Q: The target is Immunity protein 53 from Actinomycetes: MPDMPKAVIQPTRFDVSCLPLDDINALGFTVTVEYRGRDKWAVLNSRWCLSSTGEWDWESIPSEREDDWLATHRFDLETAKRLAMEAAPKMTCNGWTVADALASIQRRAEEAEDRG

The starting binder is a nanobody, numbered sequentially along its chain: QVQLVESGGGLVQAGGSLRLSCAASGFTDDDFIMAWFRRAPGKEREFVAAILVKGGRTYYADSVKGRFTISRDHAKNTVSLQMNSLRPEDTAVYYCAATEDFGILIHHENSYDYWGQGTRVTVSA

In silico complex, binder last:
Amino acid sequence: MPDMPKAVIQPTRFDVSCLPLDDINALGFTVTVEYRGRDKWAVLNSRWCLSSTGEWDWESIPSEREDDWLATHRFDLETAKRLAMEAAPKMTCNGWTVADALASIQRRAEEAEDRG
Amino acid sequence: QVQLVESGGGLVQAGGSLRLSCAASGFTDDDFIMAWFRRAPGKEREFVAAILVKGGRTYYADSVKGRFTISRDHAKNTVSLQMNSLRPEDTAVYYCAATEDFGILIHHENSYDYWGQGTRVTVSA
């Protein structure tokens, strides 16, 4: 009997964060690794896209992206994961560091325990 | 150009309900955040609620959790704030705000690029 085709789980996005993803502040401190086709991945925070030189550039609409720009903003998966792991602890948002955001989580947790 | 227009404000007795709406135009896609802020007389603007329009995830200030619901109407490109169990301290001008940048502190007003003119809500005792 011929073998049935096999399904394969194919992840297309990884979220990299020092914060729990459900926290109110998580959006500002999450770095994502997103599949862009042909085994290439982007490293993102919102619409900000990480370059091969470590700069965050606003990612325009697809029709405006030139091949040279894509070459510096697309990575293989292992490189993209490494860059995201390195970037996440260094994120800042509205003047807050990761440490500030973690302190806010702890403070809110202590306040909830005092209520309950 | 992006424009936000609030509606639905008015006078209501404590314990009552109101539904605010924010109509958004000028965005090129639905990949943005919309939020409600409010300003009571003599106070600074404070966060009320936000929604990631594309994914539908919501956020609320502690003072309104369980009483207010933010939602989207996909067909009308609008975001609504259903306000139940209203209290006199909810009296304020309510503003709709939006941004295309997700790398923000969602409860900070400085995170938002676009603002509506405001709609007044008065909750009488």
């Amino acid at each position: 009997m011929p073998d049935m085709p096999k399904a394969v789980i194919q992840p297309t996005r990884f979220d990299v964060s020092c914060l729990p993803l459900d926290d109110i502040n998580a959006l500002g401190f999450t770095v994502t690794v997103e599949y862009r086709g042909r085994d290439k991945w982007a490293v993102l925070n919102s619409r900000w896209c990480l370059s091969s030189t470590g700069e965050w550039d606003w990612e325009s609409i697809p029709s405006e992206r030139e091949d040279d720009w894509l070459a510096t903003h697309r990575f293989d998966l292992e490189t993209a994961k490494r860059l995201a792991m390195e970037a996440a602890p260094k994120m800042t948002c509205n003047g807050w560091t990761v440490a500030d955001a973690l302190a806010s989580i702890q403070r809110r947790a202590e306040e909830a325990e005092d209520r309950g | 150009q992006v424009q936000l227009v609030e509606s639905g404000g008015g006078l209501v007795q404590a314990g009552g309900s109101l539904r605010l709406s924010c109509a958004a135009s000028g965005f090129t896609d639905d990949d943005f955040i919309m939020a409600w802020f409010r300003r009571a007389p003599g106070k600074e603007r404070e966060f009320v609620a936000a929604i990631l329009v594309k994914g539908g995830r919501t956020y609320y200030a502690d003072s309104v959790k369980g009483r207010f619901t933010i939602s989207r109407d996909h067909a009308k490109n609008t975001v609504s704030l259903q306000m139940n169990s209203l209290r006199p301290e909810d009296t304020a001008v309510y503003y709709c705000a939006a941004t295309e940048d997700f790398g923000i502190l969602i409860h900070h007003e400085n995170s938002y690029d676009y603002w509506g003119q405001g709609t007044r809500v008065t909750v009488s005792a």

A: All structures and binding changes discussed here are computed predictions, not measurements.

Q: In the binder's CDR3, H107 only grazes the target's I24 and N25. What consequence does H107D have for binding?

A: Predicted binding becomes stronger, and this variant becomes the working design. D107 rests against I24, while the binder's F47 and I106 gain contact with target I24 and L27, respectively. The shorter side chain may let the loop settle closer to these hydrophobic residues.

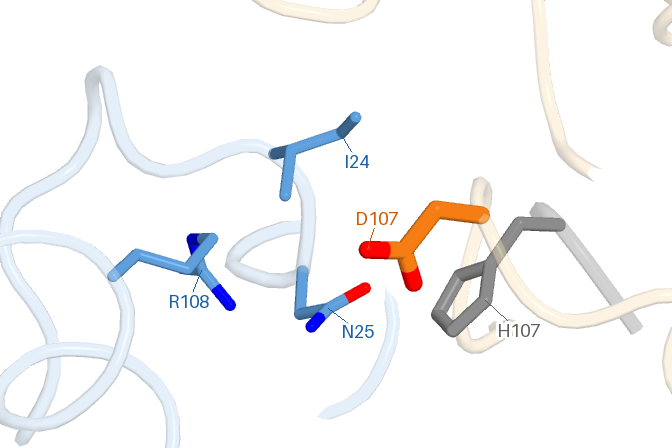
H107D beside target I24, N25 and R108, with the old side chain gray, the new one orange and target residues blue. Here and below, any dashes link polar atoms that lie close in one sampled model; the text follows the consensus of the predictions, so the two can differ.

Q: Binder F102 lies against target S46 and hydrogen-bonds to it through its backbone, while I104 shares a backbone hydrogen bond with target G28. How would affinity compare with F102N/I104Y?

A: Predicted affinity is far lower, so both mutations are dropped. The binder cannot be placed reliably on the target, which leaves no contacts to interpret, and neither mutation can be blamed alone.

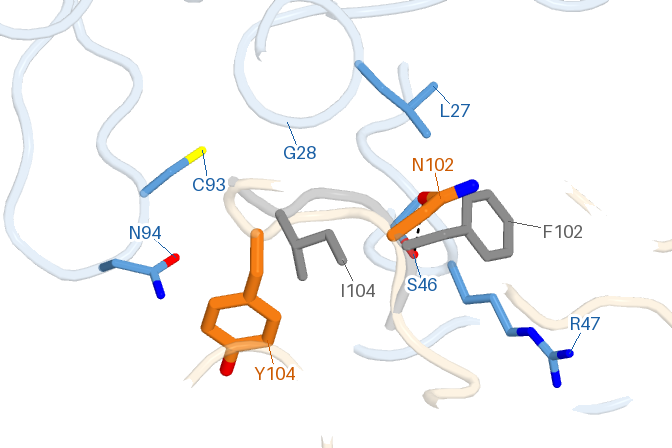
F102N/I104Y with target L27, G28, S46, R47, C93 and N94.

Q: Tell me whether F102T, replacing just that ring beside target S46, affects binding.

A: It seems to: modelled binding improves, and T102 is kept. Threonine preserves the backbone hydrogen bond to S46 and adds one from its side chain, although the binder loses some contacts with target L27 and R47. A hydroxyl-bearing residue may suit this partly polar spot better than a purely hydrophobic one.

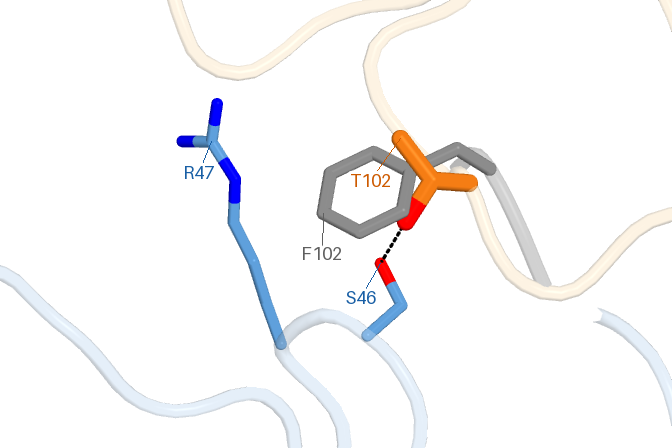
F102T with target S46 and R47.

Q: Binder I106 sits against target I24, and its backbone hydrogen-bonds to N25. Does I106W build on what the working design does well, or undermine it?

A: It undermines it severely in the prediction, and I106 stays. No dependable binding arrangement emerges. A plausible reading is that tryptophan is too bulky for the space beside I24.

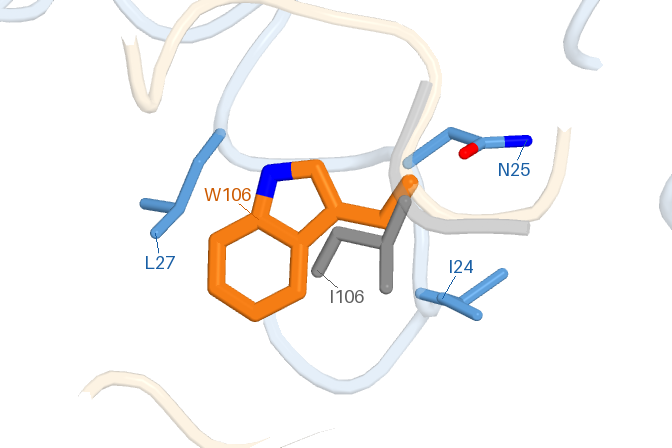
I106W with target I24, N25 and L27.

Q: G103 in CDR3 brushes the target's L27, G28, N45, S46 and C93. How do you rate G103F?

A: Harmful, most likely: computed binding weakens, so it is set aside. The ring reaches target N45, W48, W56 and M91, but binder D101 loses its hydrogen bond to S46 and its contact with W58, and binder D62 loses a salt bridge to target R115. There is apparently room for a side chain, though a large hydrophobic one may disturb its neighbors.

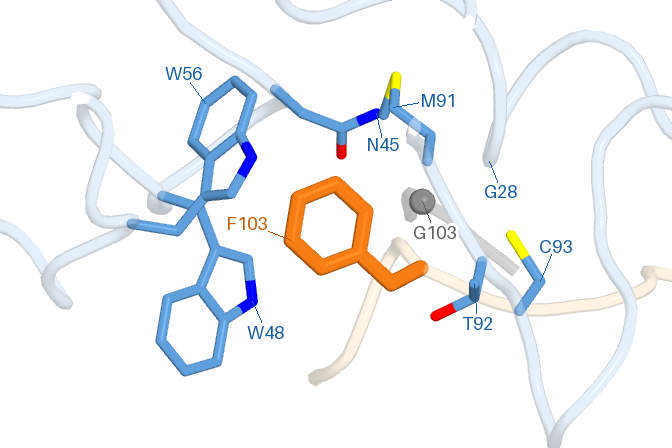
G103F with target residues including N45, W48, W56 and M91.

Q: Binder L105 nestles among target N25, F29, C93, N94 and W96. Say whether L105N hurts or helps.

A: It hurts predicted binding greatly, leaving no trustworthy placement of the binder, and L105 is retained. Leucine probably anchors the loop against the aromatic F29 and W96, a role that polar asparagine would fill poorly despite its similar size.

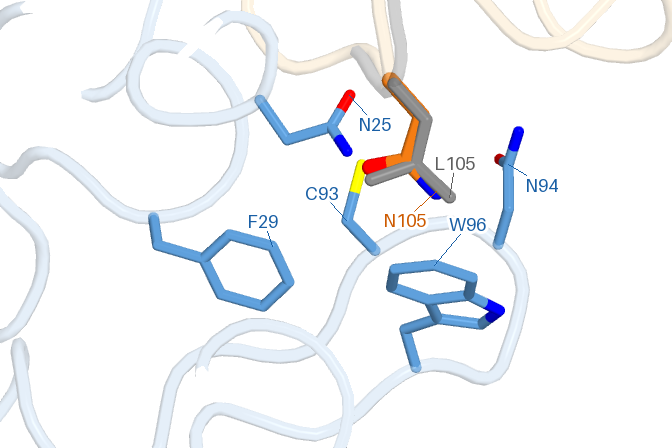
L105N laid onto the earlier design's pose, with target N25, F29, C93, N94 and W96.

Q: Back at binder G103, with its glancing contacts, what does G103N do to binding?

A: Binding is predicted to strengthen, and N103 joins the working design. It lies against target N45 and hydrogen-bonds to that residue and to the backbones of G28 and T92. Binder D101, T102 and L105 gain contacts with target W48, L27 and N94, respectively, although I104's backbone bond to G28 and D62's salt bridge disappear. An amide can both donate and accept hydrogen bonds, which probably suits these polar groups better than phenylalanine does.

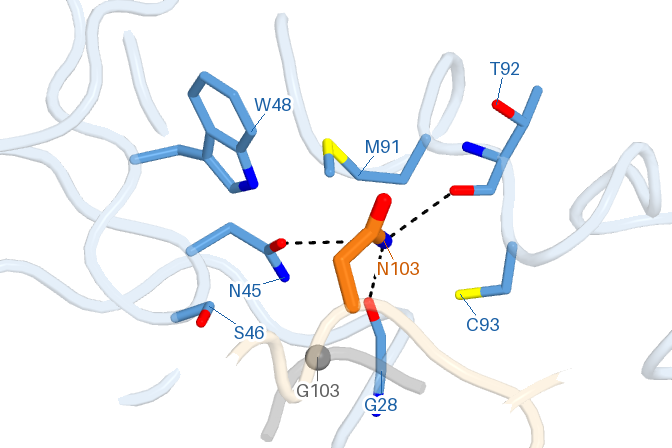
G103N with target residues including G28, N45, W48 and T92.

Q: Binder I106 now touches both I24 and L27 of the target. Imagine a version differing only by I106L. How would its affinity compare?

A: Its expected affinity is lower, so isoleucine stays. Leucine touches the same two residues, but binder D101 no longer rests against target W48. The different branching may shift the loop, though the local contacts don't explain the drop.

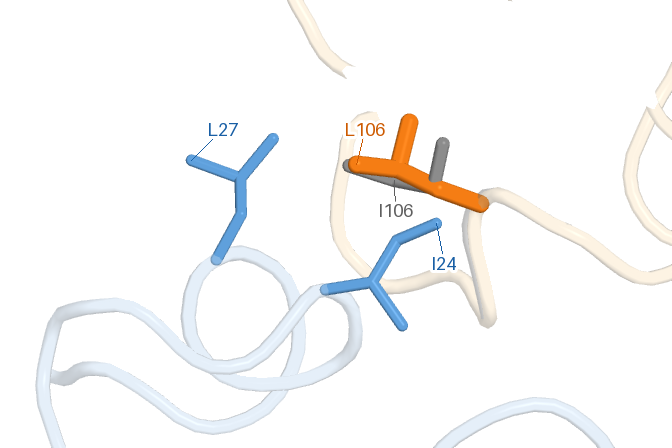
I106L with target I24 and L27.

Q: D29 in CDR1 forms a salt bridge with target R47. Does D29F/I106L, which also changes the isoleucine beside target I24 and L27, affect binding?

A: It seems to: predicted binding weakens, and the pair is discarded. The binder's new phenylalanine leans on R47 in place of the salt bridge, and L106 touches only I24. Binder R57 gains a salt bridge to target D22, while D101 again loses its packing against W48. Since I106L is unfavorable alone, the effect of D29F remains unclear.

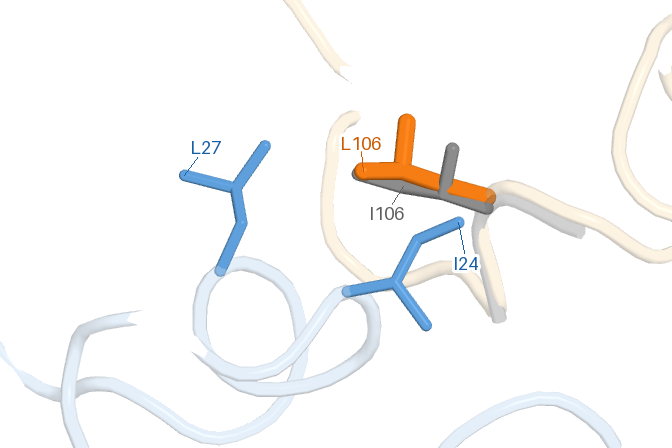
I106L from D29F/I106L, with target I24 and L27.

Q: R57 in CDR2 hydrogen-bonds to the backbone of target L21. D101 in CDR3 hydrogen-bonds to target S46 and W48 and lies against W48 and W58. Does R57H/D101T undermine the working design or build on it?

A: It undermines modelled binding badly, and neither mutation is kept. H57 has no stable contact, T101 only skims S46, and binder N103 loses its bonds to target G28 and T92. Aspartate may help hold this stretch of CDR3 in position, but its contribution can't be separated from arginine's.

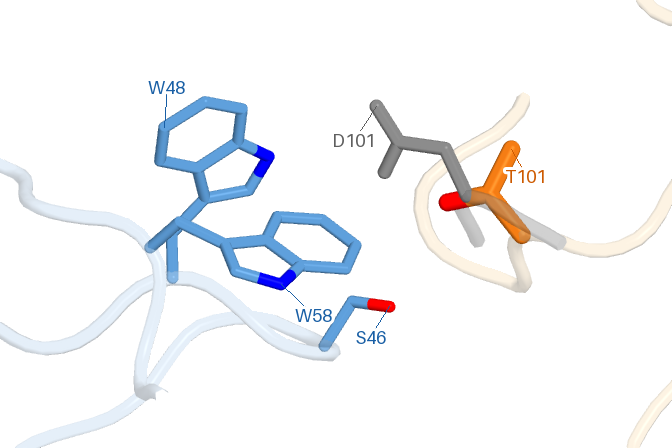
D101T from R57H/D101T, with target S46, W48 and W58.

Q: Binder E100 makes only faint contact with target S46, R47 and W58. Rate E100Y as a modification.

A: Neutral, most likely: predicted binding is about the same, so E100 remains. Tyrosine settles against W58 without an evident benefit, suggesting that this position contributes little with either side chain.

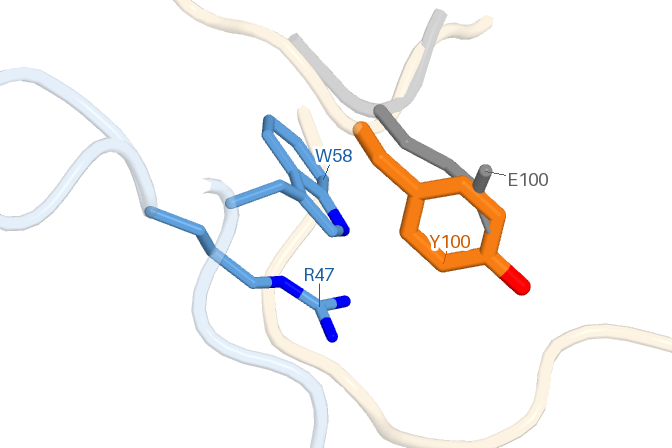
E100Y with target R47 and W58.

Q: Binder T102 touches target L27 and hydrogen-bonds to S46 through both backbone and side chain. Does T102Y hurt or help?

A: Neither, according to the prediction, and threonine stays. Tyrosine keeps the backbone bond and lies against L27 and S46. The side-chain hydrogen bond therefore looks dispensable, perhaps because extra packing compensates. The contacts don't make clear why tyrosine matches threonine when phenylalanine, in an earlier design, falls short.

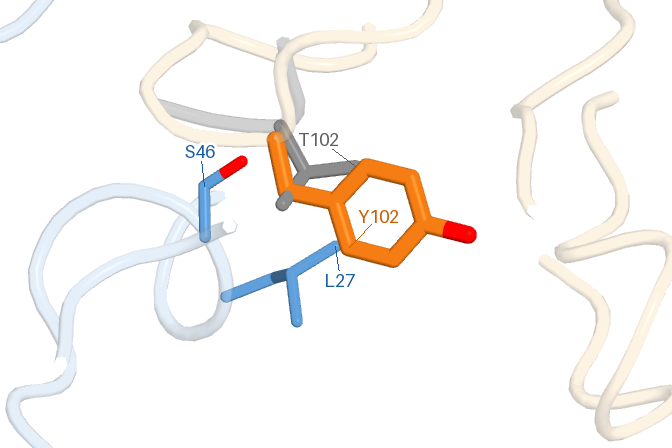
T102Y with target L27 and S46.

Q: What consequence does I106G have, removing the binder side chain that meets target I24 and L27?

A: Computed binding becomes much weaker, and the working design is unchanged. The variant finds no convincing position on the target. Glycine removes hydrophobic surface and adds flexibility; taken with tryptophan and leucine, this suggests that the site depends on both isoleucine's size and its shape.

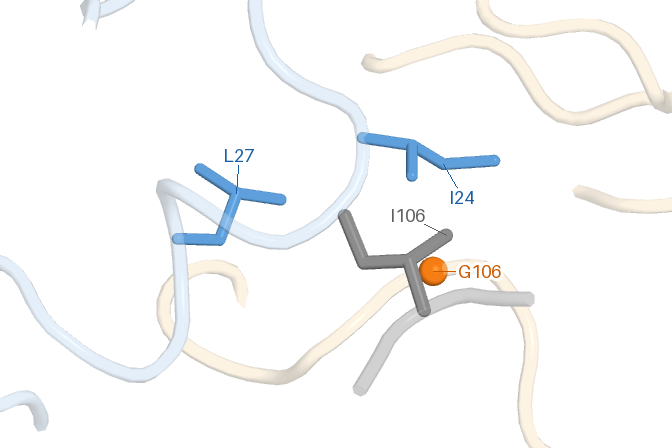
I106G with target I24 and L27.

Q: L52 in CDR2 touches target L27, which binder I106 contacts along with I24. How would a version with L52I/I106L compare in affinity?

A: Predicted affinity is lower, so neither is carried forward. I52 still meets L27, but L106 reaches only I24, and binder D101 loses both its hydrogen bond and its packing with target W48. That packing disappears in all three variants containing I106L, which could account for the decline without any harm from L52I.

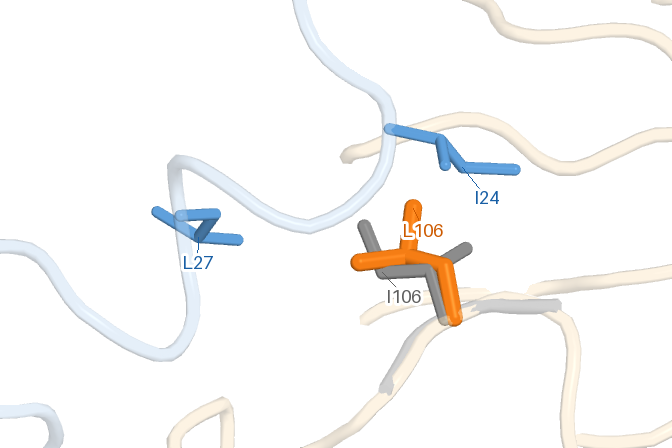
I106L from L52I/I106L, with target I24 and L27.

Q: Tell me whether T102E, at the binder threonine contacting target L27 and S46, affects binding.

A: It appears to: modelled binding weakens, and T102 is retained. Glutamate touches both residues and keeps the backbone bond to S46, just as tyrosine does, so contacts alone don't explain the difference. Partly burying a negative charge beside L27 may be the cost.

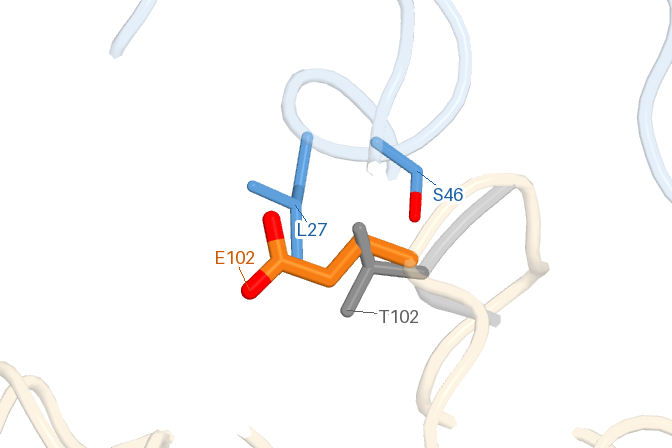
T102E with target L27 and S46.

Q: Y59 in CDR2 rests on target I24, and binder T102 still has its L27 and S46 contacts. Does Y59V/T102A build on the working design or undermine it?

A: It undermines predicted binding, and both are left out. V59 still reaches I24, and A102 touches L27 and S46 with the backbone bond intact. Binder E100 gains a salt bridge to target R47, while the side-chain bonds from binder positions 101 and 102 to S46 vanish. The smaller residues may fit less snugly, but either mutation could be responsible.

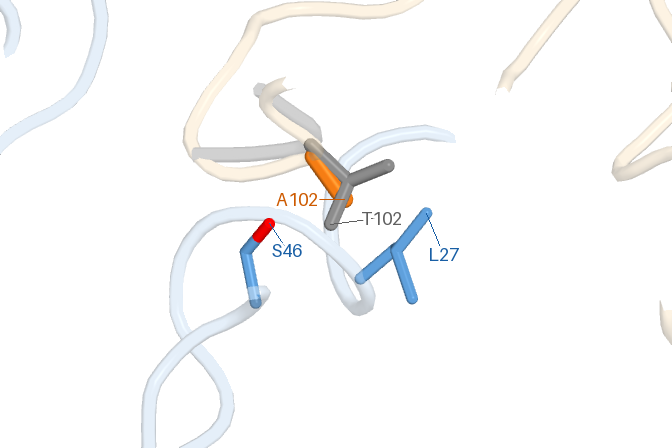
T102A from Y59V/T102A, with target L27 and S46.

Q: In CDR3, S111 hydrogen-bonds to target N94, while Y112 has no lasting contact with the target. Say whether S111G/Y112W hurts or helps.

A: It helps predicted binding, and both enter the working design. G111 scarcely reaches N94, W112 makes no consistent contact, and binder D101 loses its bond to target S46, so the contacts don't explain the gain. A change in the loop's shape or internal support is possible, and neither mutation can take the credit alone.

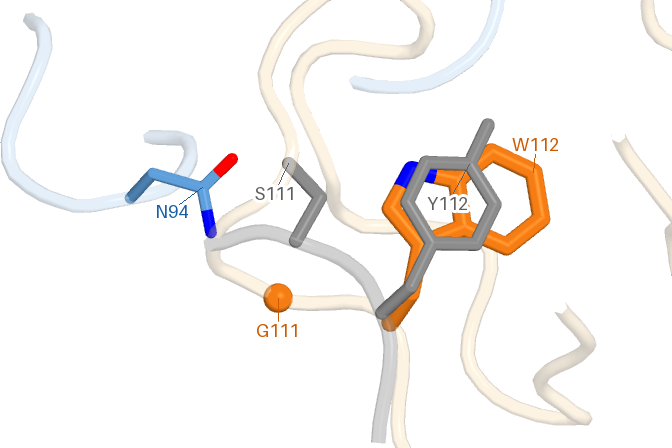
S111G/Y112W with target N94.

Q: Which design comes out best overall?

A: The one carrying F102T/G103N/H107D/S111G/Y112W, which has a confidently modelled interface and is predicted to bind far better than the starting nanobody.

Its sequence is: QVQLVESGGGLVQAGGSLRLSCAASGFTDDDFIMAWFRRAPGKEREFVAAILVKGGRTYYADSVKGRFTISRDHAKNTVSLQMNSLRPEDTAVYYCAATEDTNILIDHENGWDYWGQGTRVTVSA

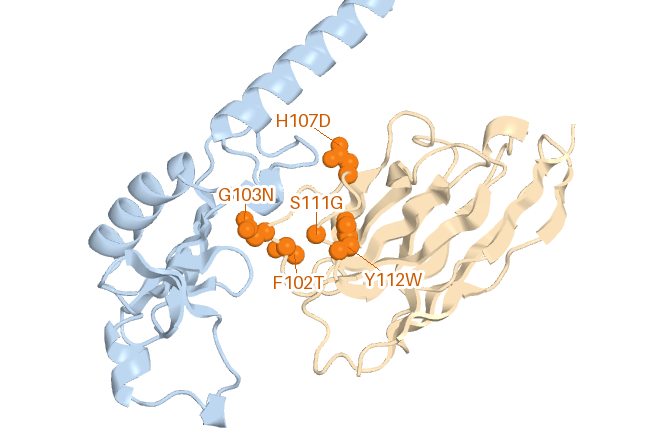
The whole final complex, with the target pale blue, the binder pale orange and side chains that differ from the start as orange spheres.

Q: What does this target want from a binder?

A: The predictions favor an interface carried by CDR3, with closely fitting aliphatic side chains at two positions: L105 against the target's F29, C93 and W96, and I106 against its I24 and L27. The binder's F47, L52 and Y59 surround that second patch, and aspartate is preferred to histidine at 107, beside target I24 and N25.

They also favor polar side chains earlier in the loop: D101 at target W48 and W58, threonine or tyrosine at 102 beside S46, and N103 linking N45 to the target backbone. Binder D29 and R57 add polar contacts whose separate value is unresolved, and G111 with W112 is favored as a pair.

The predictions argue against asparagine at binder position 105, against enlarging, removing or rebranching the side chain at 106, and against phenylalanine at 103 or glutamate at 102. The pairs F102N/I104Y and R57H/D101T are also strongly disfavored. Added aromatic contact at 100 or 103 brings no predicted gain, so matching the target's local shape and polarity appears to matter more than touching more of it.